# Shaping a minibinder against the toxin RelE

A phenylalanine ends the chain of RelE, an addiction module toxin from Gammaproteobacteria, and marks one edge of the site studied here. A 91-residue minibinder lays its third and fourth helices across the neighbouring strands and loops. Nothing was assayed: every structure and every effect on binding is a model's prediction.

Target sequence: MLLLEQTKTFKKSLKKYQHKKIILEELKYIVELLLNEKPIPTKYRDHELKGNHVGIRELHLKPDALLLYIKMDRKKITLMAIGSHSEIF

Starting binder: MSIEKLVKKIVKSAEELEKVEDNEKKRKKEYKKLRKLIKEAAKKFKKKKMRRMELFALAIEEQLEKGESARAIVDLVYRFKRLYEAIKKSQ

Here is the predicted structure of the unmutated complex.
């Protein structure tokens, strides 16, 4: 099971979702899959950002609720940000 | 300093971390130097509205603050450079 890290920026961005029950449940589910190295269902459109070996991944908890994360050393997942397209792009 | 020059400096600084791993004083100095450069990059990317680059720079800064290994930092910095180049190419 991988270690979970959260950046300060991720924690700050998460505050906007503290009352968004459905999104928080999706986040919990996705994080569990990531930490246990299980496949992410295709509906979340999990993908690597722009090009080979960049290693930053993005997925959609909802159509306009994005999760940005990195996989470090086969040992940890670092959550970088959660937000809308306009907040992330 | 241009963002292009700054990214090149960041890469060179990260590569120096591996060279000084046996000297605690030099290692601390090099970590501090790279942390300053990456903070500057985060500010410049924010001004340029390159949010994903800003977020990546902030993540690297936190890994440096925590004392993450030189090897892991170099890997993150190379990924950072590749993302920058990919975003620049798509514009």
């Amino acid at each position: 099971m991988l270690l979970l890290e959260q950046t300060k920026t991720f924690k700050k961005s998460l505050k906007k979702y503290q009352h968004k029950k459905i999104i928080l449940e999706e986040l919990k589910y996705i994080v569990e899959l990531l930490l246990n190295e299980k496949p992410i269902p295709t509906k979340y459109r999990d993908h690597e950002l722009k090009g080979n070996h960049v290693g930053i991944r993005e997925l959609h908890l909802k159509p306009d609720a994005l999760l940005l994360y990195i996989k470090m050393d086969r040992k940890k997942i670092t959550l970088m940000a959660i937000g809308s397209h306009s907040e992330i792009f | 300093m241009s963002i292009e020059k700054l990214v090149k400096k960041i890469v060179k600084s990260a590569e120096e971390l591996e060279k000084v791993e046996d000297n605690e004083k030099k290692r601390k100095k090099e970590y501090k130097k790279l942390r300053k450069l990456i903070k500057e990059a985060a500010k410049k990317f924010k001004k340029k509205k390159m949010r994903r680059m800003e977020l990546f720079a902030l993540a690297i800064e936190e890994q440096l603050e925590k004392g993450e290994s030189a090897r892991a930092i170099v890997d993150l910095v190379y990924r950072f450079k590749r993302l920058y180049e990919a975003i620049k190419k798509s514009q």

All substitutions are in the binder. Each variant is compared with the baseline, the best design up to that point.

## The two contact helices and the scaffold

Could tryptophan in place of Arg52, with tyrosine in place of Arg79, give the binder a tighter hold? No, the predicted hold is far looser. In the baseline, Arg52 rests against target Leu49 and Phe89, while Arg79 lies on target Val54 and Gly55 and hydrogen-bonds to the backbone of target Lys71. The variant cannot be placed reliably, so its contacts are unknown and neither substitution can be singled out.

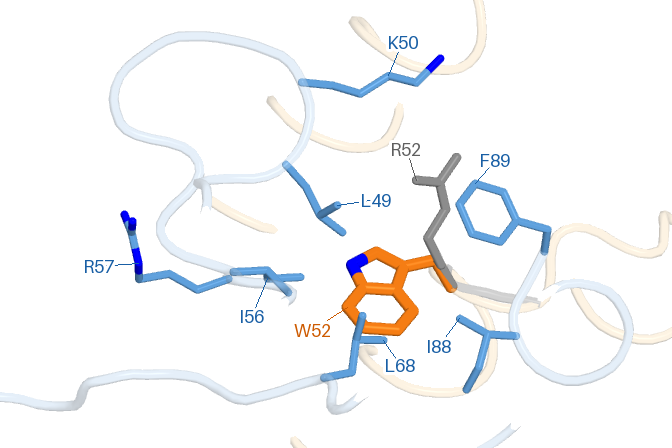
Tryptophan (orange) in place of Arg52 (gray), overlaid on the baseline pose, with target Leu49, Lys50 and Phe89 in blue. Here and below, any dashes link polar atoms that lie close in one sampled model; some don't hold up in repeat predictions, and the text doesn't count them.

Suppose glycine stood in place of Arg52. Would this be a poorer binder? Yes, a far poorer one is predicted. Glycine gives up the packing on target Leu49 and Phe89 and only grazes target Ile88. It probably leaves that patch uncovered and may also loosen helix 3.

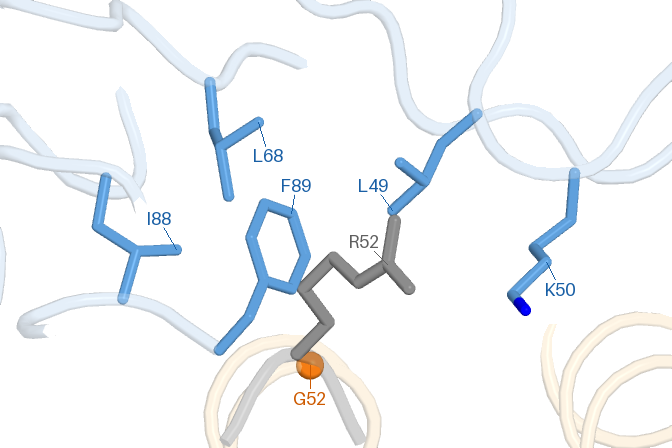
Glycine in place of Arg52, near target Leu49, Ile88 and Phe89.

Is glycine in place of Ala14 likely to harm binding? No, it is predicted to be neutral. This position lies in helix 1, where neither residue makes lasting contact with RelE.

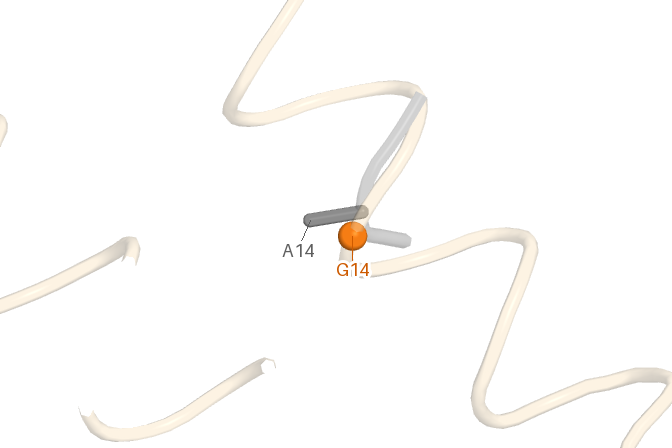
Glycine in place of Ala14, with no target residue near enough to draw.

Should histidine in place of Glu62 go into affinity maturation? It is optional; modelled binding seems unaffected. Glu62, in helix 3, touches target Thr7 and Lys8 and hydrogen-bonds to the latter's backbone. Histidine keeps the threonine contact and bonds to target Glu5, which loses its salt bridge to binder Lys66. With new contacts to target Thr78 and Met80 elsewhere, gains may offset losses, and the baseline stays.

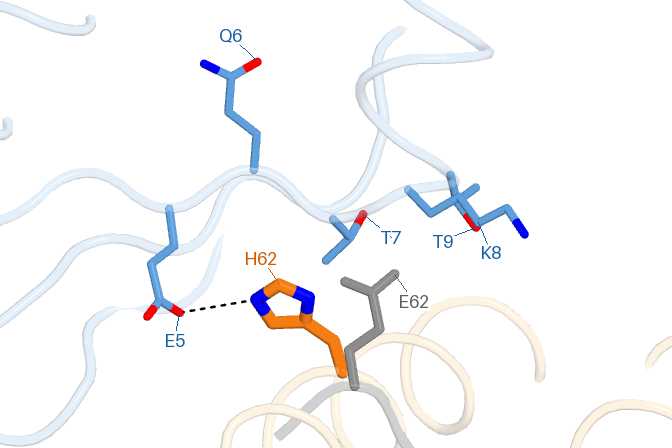
Histidine in place of Glu62, beside target Glu5, Thr7 and Lys8.

Is it fair to claim that leucine in place of Arg79 makes a better binder? No, it is predicted to bind worse. From helix 4, leucine still covers target Val54 and Gly55 and adds target Met72, but its side chain cannot hydrogen-bond to the backbone of target Lys71. Extra nonpolar contact apparently does not repay that loss.

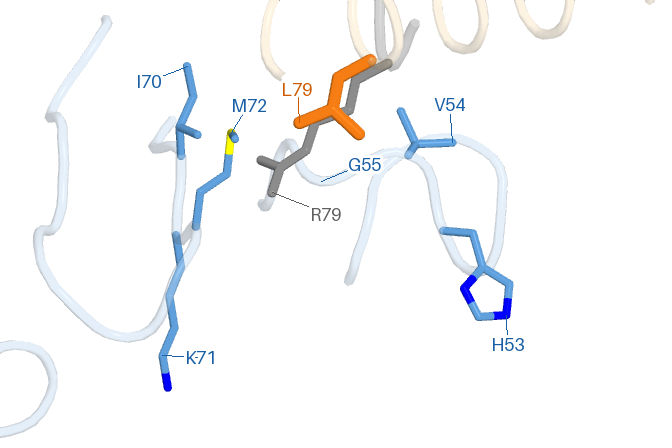
Leucine in place of Arg79, near target Val54, Gly55, Lys71 and Met72.

Could histidine in place of Arg52 tighten the hold? No, the computed hold stays similar. The ring keeps the packing on target Leu49 and Phe89, adds target Leu68, and removes a like charge beside target Lys50. Set against glycine, this suggests that covering the patch matters more than charge.

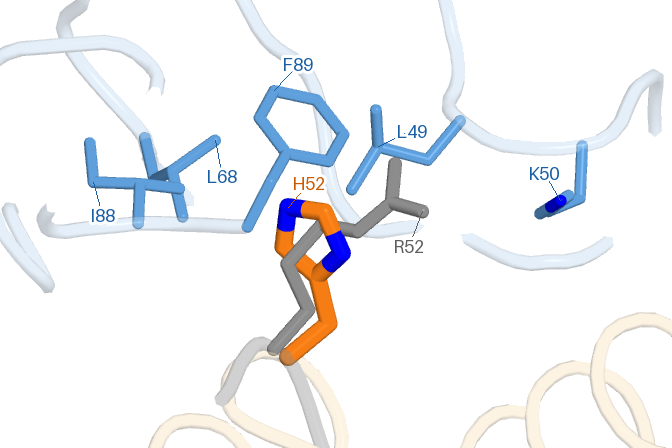
Histidine in place of Arg52, among target Leu49, Leu68 and Phe89.

## The target's tail and the face of its sheet

Suppose the binder had lysine in place of Arg51 and asparagine in place of Leu83. Would it bind more poorly? Yes, far more poorly, by prediction. Lysine preserves the helix 3 contact with target Ile88. Leu83, in helix 4, nestles against target Lys50, Val54 and Ile56, whereas asparagine only brushes that loop, and binder Arg82 loses target His53. A polar amide plausibly suits this greasy spot badly, though lysine may share the blame.

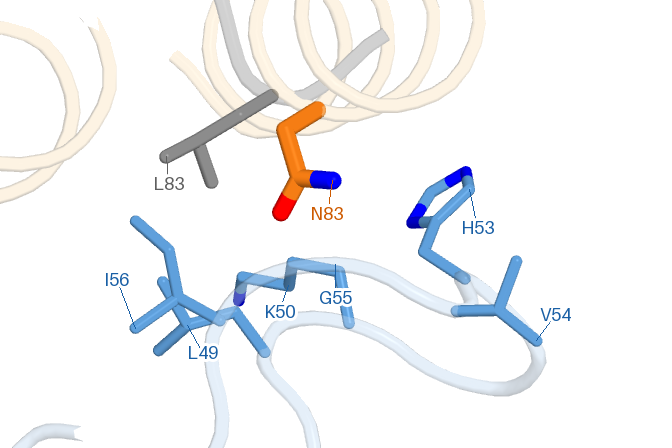
Asparagine in place of Leu83, facing target Lys50, Val54 and Ile56.

Is tyrosine in place of Arg51, with aspartate in place of Gln63, likely to be harmful? No, the pair is predicted to be neutral. Tyrosine leans on target Ile88 as arginine does. Further along helix 3, aspartate trades glutamine's hydrogen bonds to target Glu5 and Lys76 for a salt bridge with the lysine and a like charge near the glutamate. Both substitutions could be silent, or they could cancel.

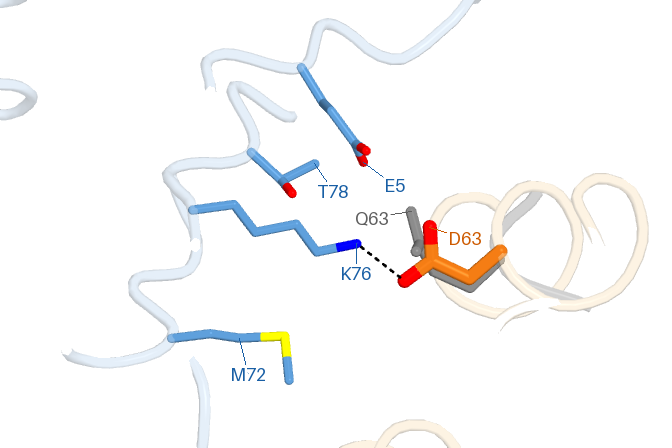
Aspartate in place of Gln63, near target Glu5 and Lys76.

Should tyrosine in place of Arg51 go into affinity maturation alone? No; it seems to undermine predicted binding. Contact with target Ile88 persists, and binder Arg52 no longer sits near the like charge of target Lys50, so the contacts do not explain the decline.

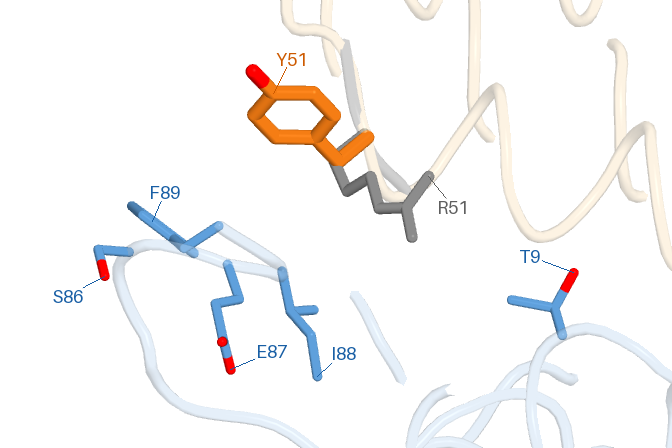
Tyrosine in place of Arg51, beside target Glu87, Ile88 and Phe89.

Would tyrosine in place of Leu55, with valine in place of Leu83, beat the baseline? No, modelled binding is about equal. In helix 3, tyrosine retains target Thr9 and Ala81, reaches target Ile88 and hydrogen-bonds to the backbone of target Glu87. The shorter valine touches target Gly55 and Ile56 but leaves Lys50 and Val54, and binder Ile87 and Ser90 also release that lysine. One helix may gain what the other loses.

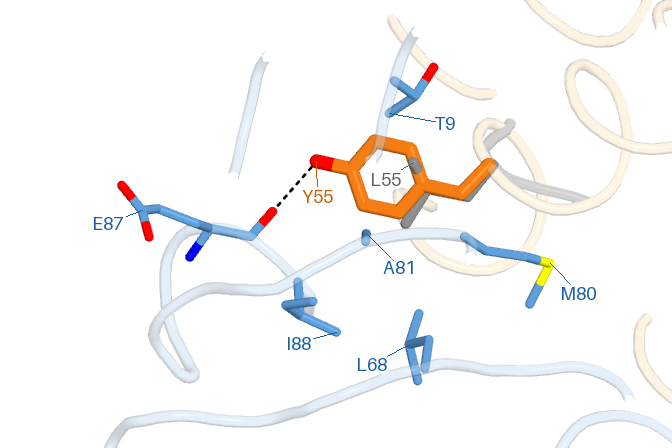
Tyrosine in place of Leu55, near target Thr9, Ala81, Glu87 and Ile88.

Could methionine in place of Arg51, with glutamine in place of Glu62, give a tighter hold? No, a looser one is predicted. Methionine still meets target Ile88. Glutamine hydrogen-bonds to the backbone of target Gln6 as well as Lys8 but stops packing on target Thr7 and Lys8, while binder Ala86 loses target Lys50. Either substitution could be responsible.

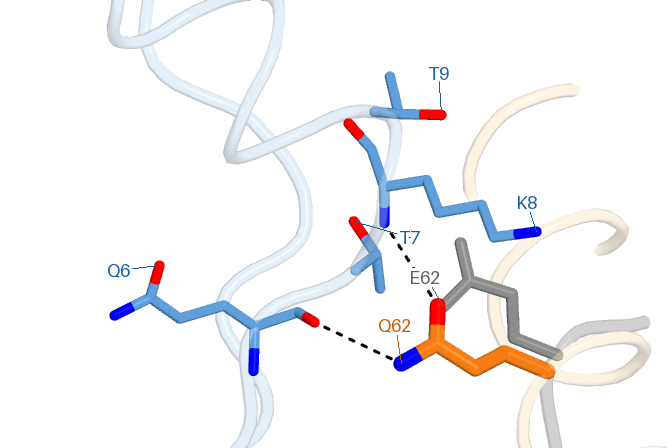
Glutamine in place of Glu62, alongside target Gln6, Thr7 and Lys8.

Suppose aspartate in place of Gln63 were the only change. Would the binder be poorer? No, a better one is predicted, and it becomes the baseline. The salt bridge to target Lys76 seems to outweigh both glutamine's hydrogen bonds and the repulsion from target Glu5. In the earlier pair, the cost of binder Tyr51 probably masks this benefit.

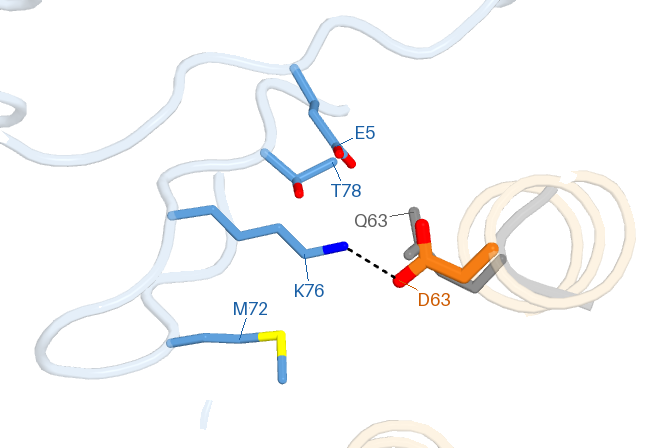
Aspartate in place of Gln63, with target Glu5, Lys76 and Thr78.

Is isoleucine in place of Leu55 likely to be harmful? No, it is predicted to help, and it joins Asp63 in the baseline. Packing shifts from target Thr9 and Ala81 to target Met80 and Ala81. Binder Ala59 also reaches that methionine and binder Arg82 gains target Val54, although binder Phe56 and Leu83 lose target Ile56 and Lys50, respectively. The two side chains are equal in size, so isoleucine's branching may simply fit the sheet better.

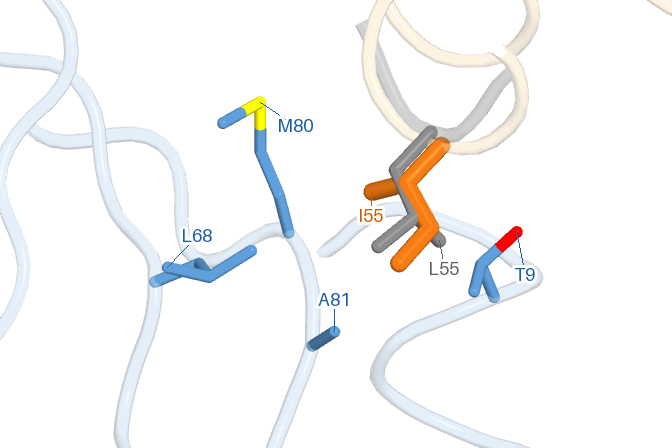
Isoleucine in place of Leu55, near target Thr9, Met80 and Ala81.

Should histidine in place of Arg51 go into affinity maturation? No; computed binding weakens. Histidine spreads from target Ile88 onto Glu87 and Phe89, and several contacts form elsewhere. However, binder Glu68 loses a salt bridge to target Lys75, and binder Arg79 loses its bond to target Lys71. Engaging the tail more closely may cost contacts across the site.

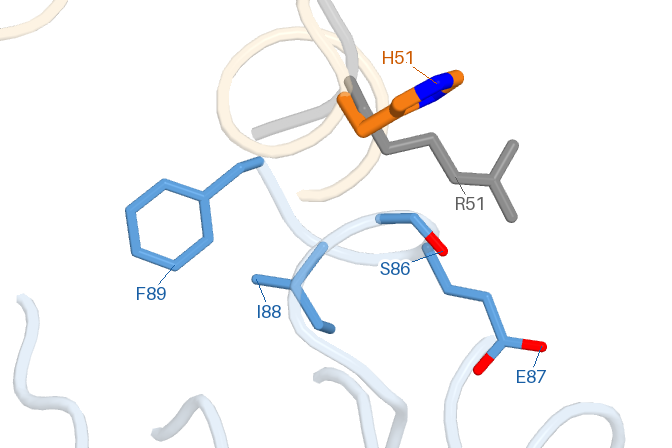
Histidine in place of Arg51, beside target Glu87, Ile88 and Phe89.

Can asparagine in place of Arg51 be called an improvement? No, it is predicted to bind worse. It keeps target Ile88, adds packing on Phe89 and hydrogen-bonds to the backbone of target Ser86, Glu87 and Phe89, yet the bridge from binder Glu68 to target Lys75 again disappears. Tyrosine, histidine and asparagine all lack arginine's long, charged side chain, which may matter in ways the contacts do not reveal.

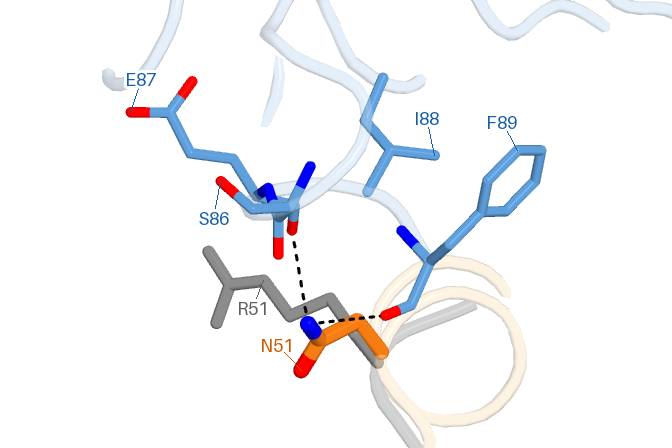
Asparagine in place of Arg51, next to target Ser86 through Phe89.

## The nonpolar patch between sheet and loop

Could alanine in place of Ile55, with phenylalanine in place of Leu83, tighten the hold? No, the modelled hold is far looser. Alanine loses the firm packing on target Met80 and Ala81, and binder Ala59 also leaves the methionine. Phenylalanine meets target Leu49, Val54 and Ile56, just as leucine does. A gap over the sheet is the likelier cause, but the ring's bulk cannot be ruled out.

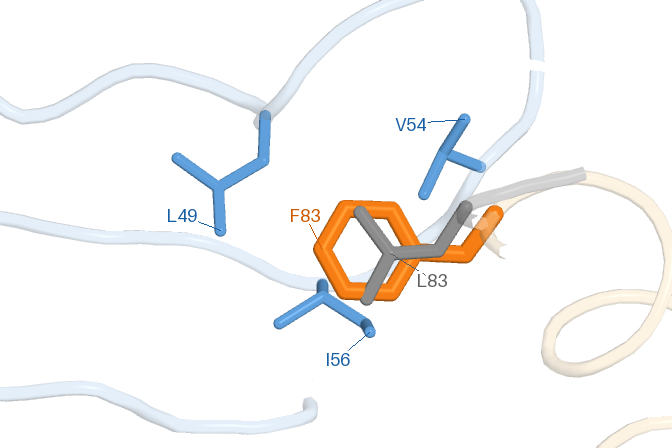
Phenylalanine in place of Leu83, facing target Leu49, Val54 and Ile56.

Suppose the binder carried tryptophan in place of Phe56 and phenylalanine in place of Arg79. Would it be poorer? Yes, far poorer in the prediction. In the baseline, Phe56 rests on target Ile70, and Arg79 hydrogen-bonds to the backbone of target Gly55 and Lys71. No dependable arrangement emerges for the variant, so crowding and lost hydrogen bonds are only possibilities.

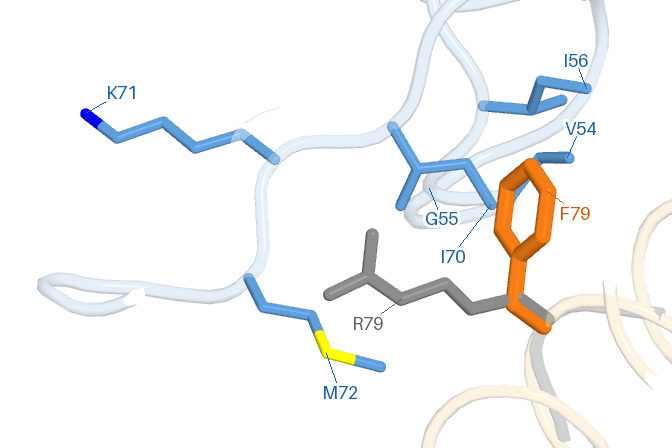
Phenylalanine in place of Arg79, overlaid on the baseline pose near target Gly55, Ile70 and Lys71.

Is isoleucine in place of Val20, with leucine in place of Phe56, likely to harm binding? No, the pair is predicted to be beneficial, and both are kept. Binder position 20, in a loop, has no lasting target contact before or after. Leu56 meets target Ile56 rather than Ile70; binder Arg79 also settles on target Ile56, and binder Arg82 bonds to the backbone of target Val54. Salt bridges to target Lys75 and Lys76 vanish, as does a repulsion between the latter and binder Lys66. The smaller leucine may let helix 4 seat better, but its effect is not isolated.

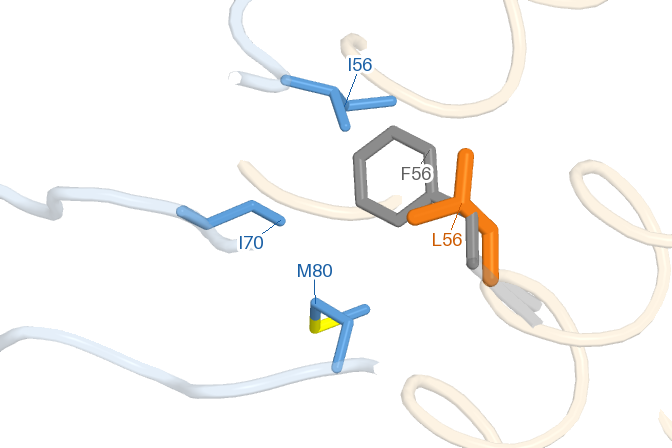
Leucine in place of Phe56, among target Ile56, Ile70 and Met80.

## The interface as a whole

The best design carries Ile20, Ile55, Leu56 and Asp63. It is predicted to bind far better than the starting binder, and its interface is modelled with confidence.

Final binder: MSIEKLVKKIVKSAEELEKIEDNEKKRKKEYKKLRKLIKEAAKKFKKKKMRRMEILALAIEEDLEKGESARAIVDLVYRFKRLYEAIKKSQ

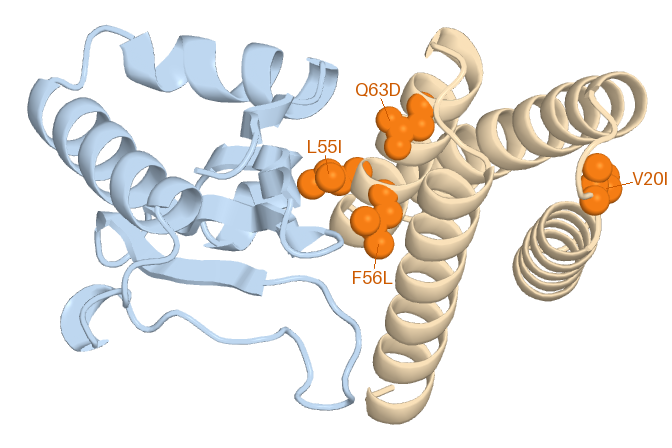
The final complex, with RelE pale blue, the binder pale orange and the substituted side chains as orange spheres.

What does RelE want from a binder? At the centre, the predictions favor medium-sized aliphatic side chains: binder Ile55 on target Leu68, Met80 and Ala81, binder Leu56 on target Ile56, and binder Leu83 on target Leu49, Val54 and Ile56. The evidence for binder positions 56 and 83 comes only from paired substitutions.

Around that centre, they favor arginine at binder position 79 to bond with the target's backbone, arginine at 51 beside target Ile88, and arginine or histidine at 52 to cover target Phe89. Aspartate is preferred to glutamine at 63, although its salt bridge is absent from the final model. Binder Glu65 and Lys66 supply opposite charges for target Lys8 and Glu5.

The predictions argue against glycine at binder position 52, leucine at 79 and replacing Arg51, even when contacts multiply. Pairs that put alanine at 55, asparagine at 83 or an aromatic ring at 79 also fare very poorly in the model.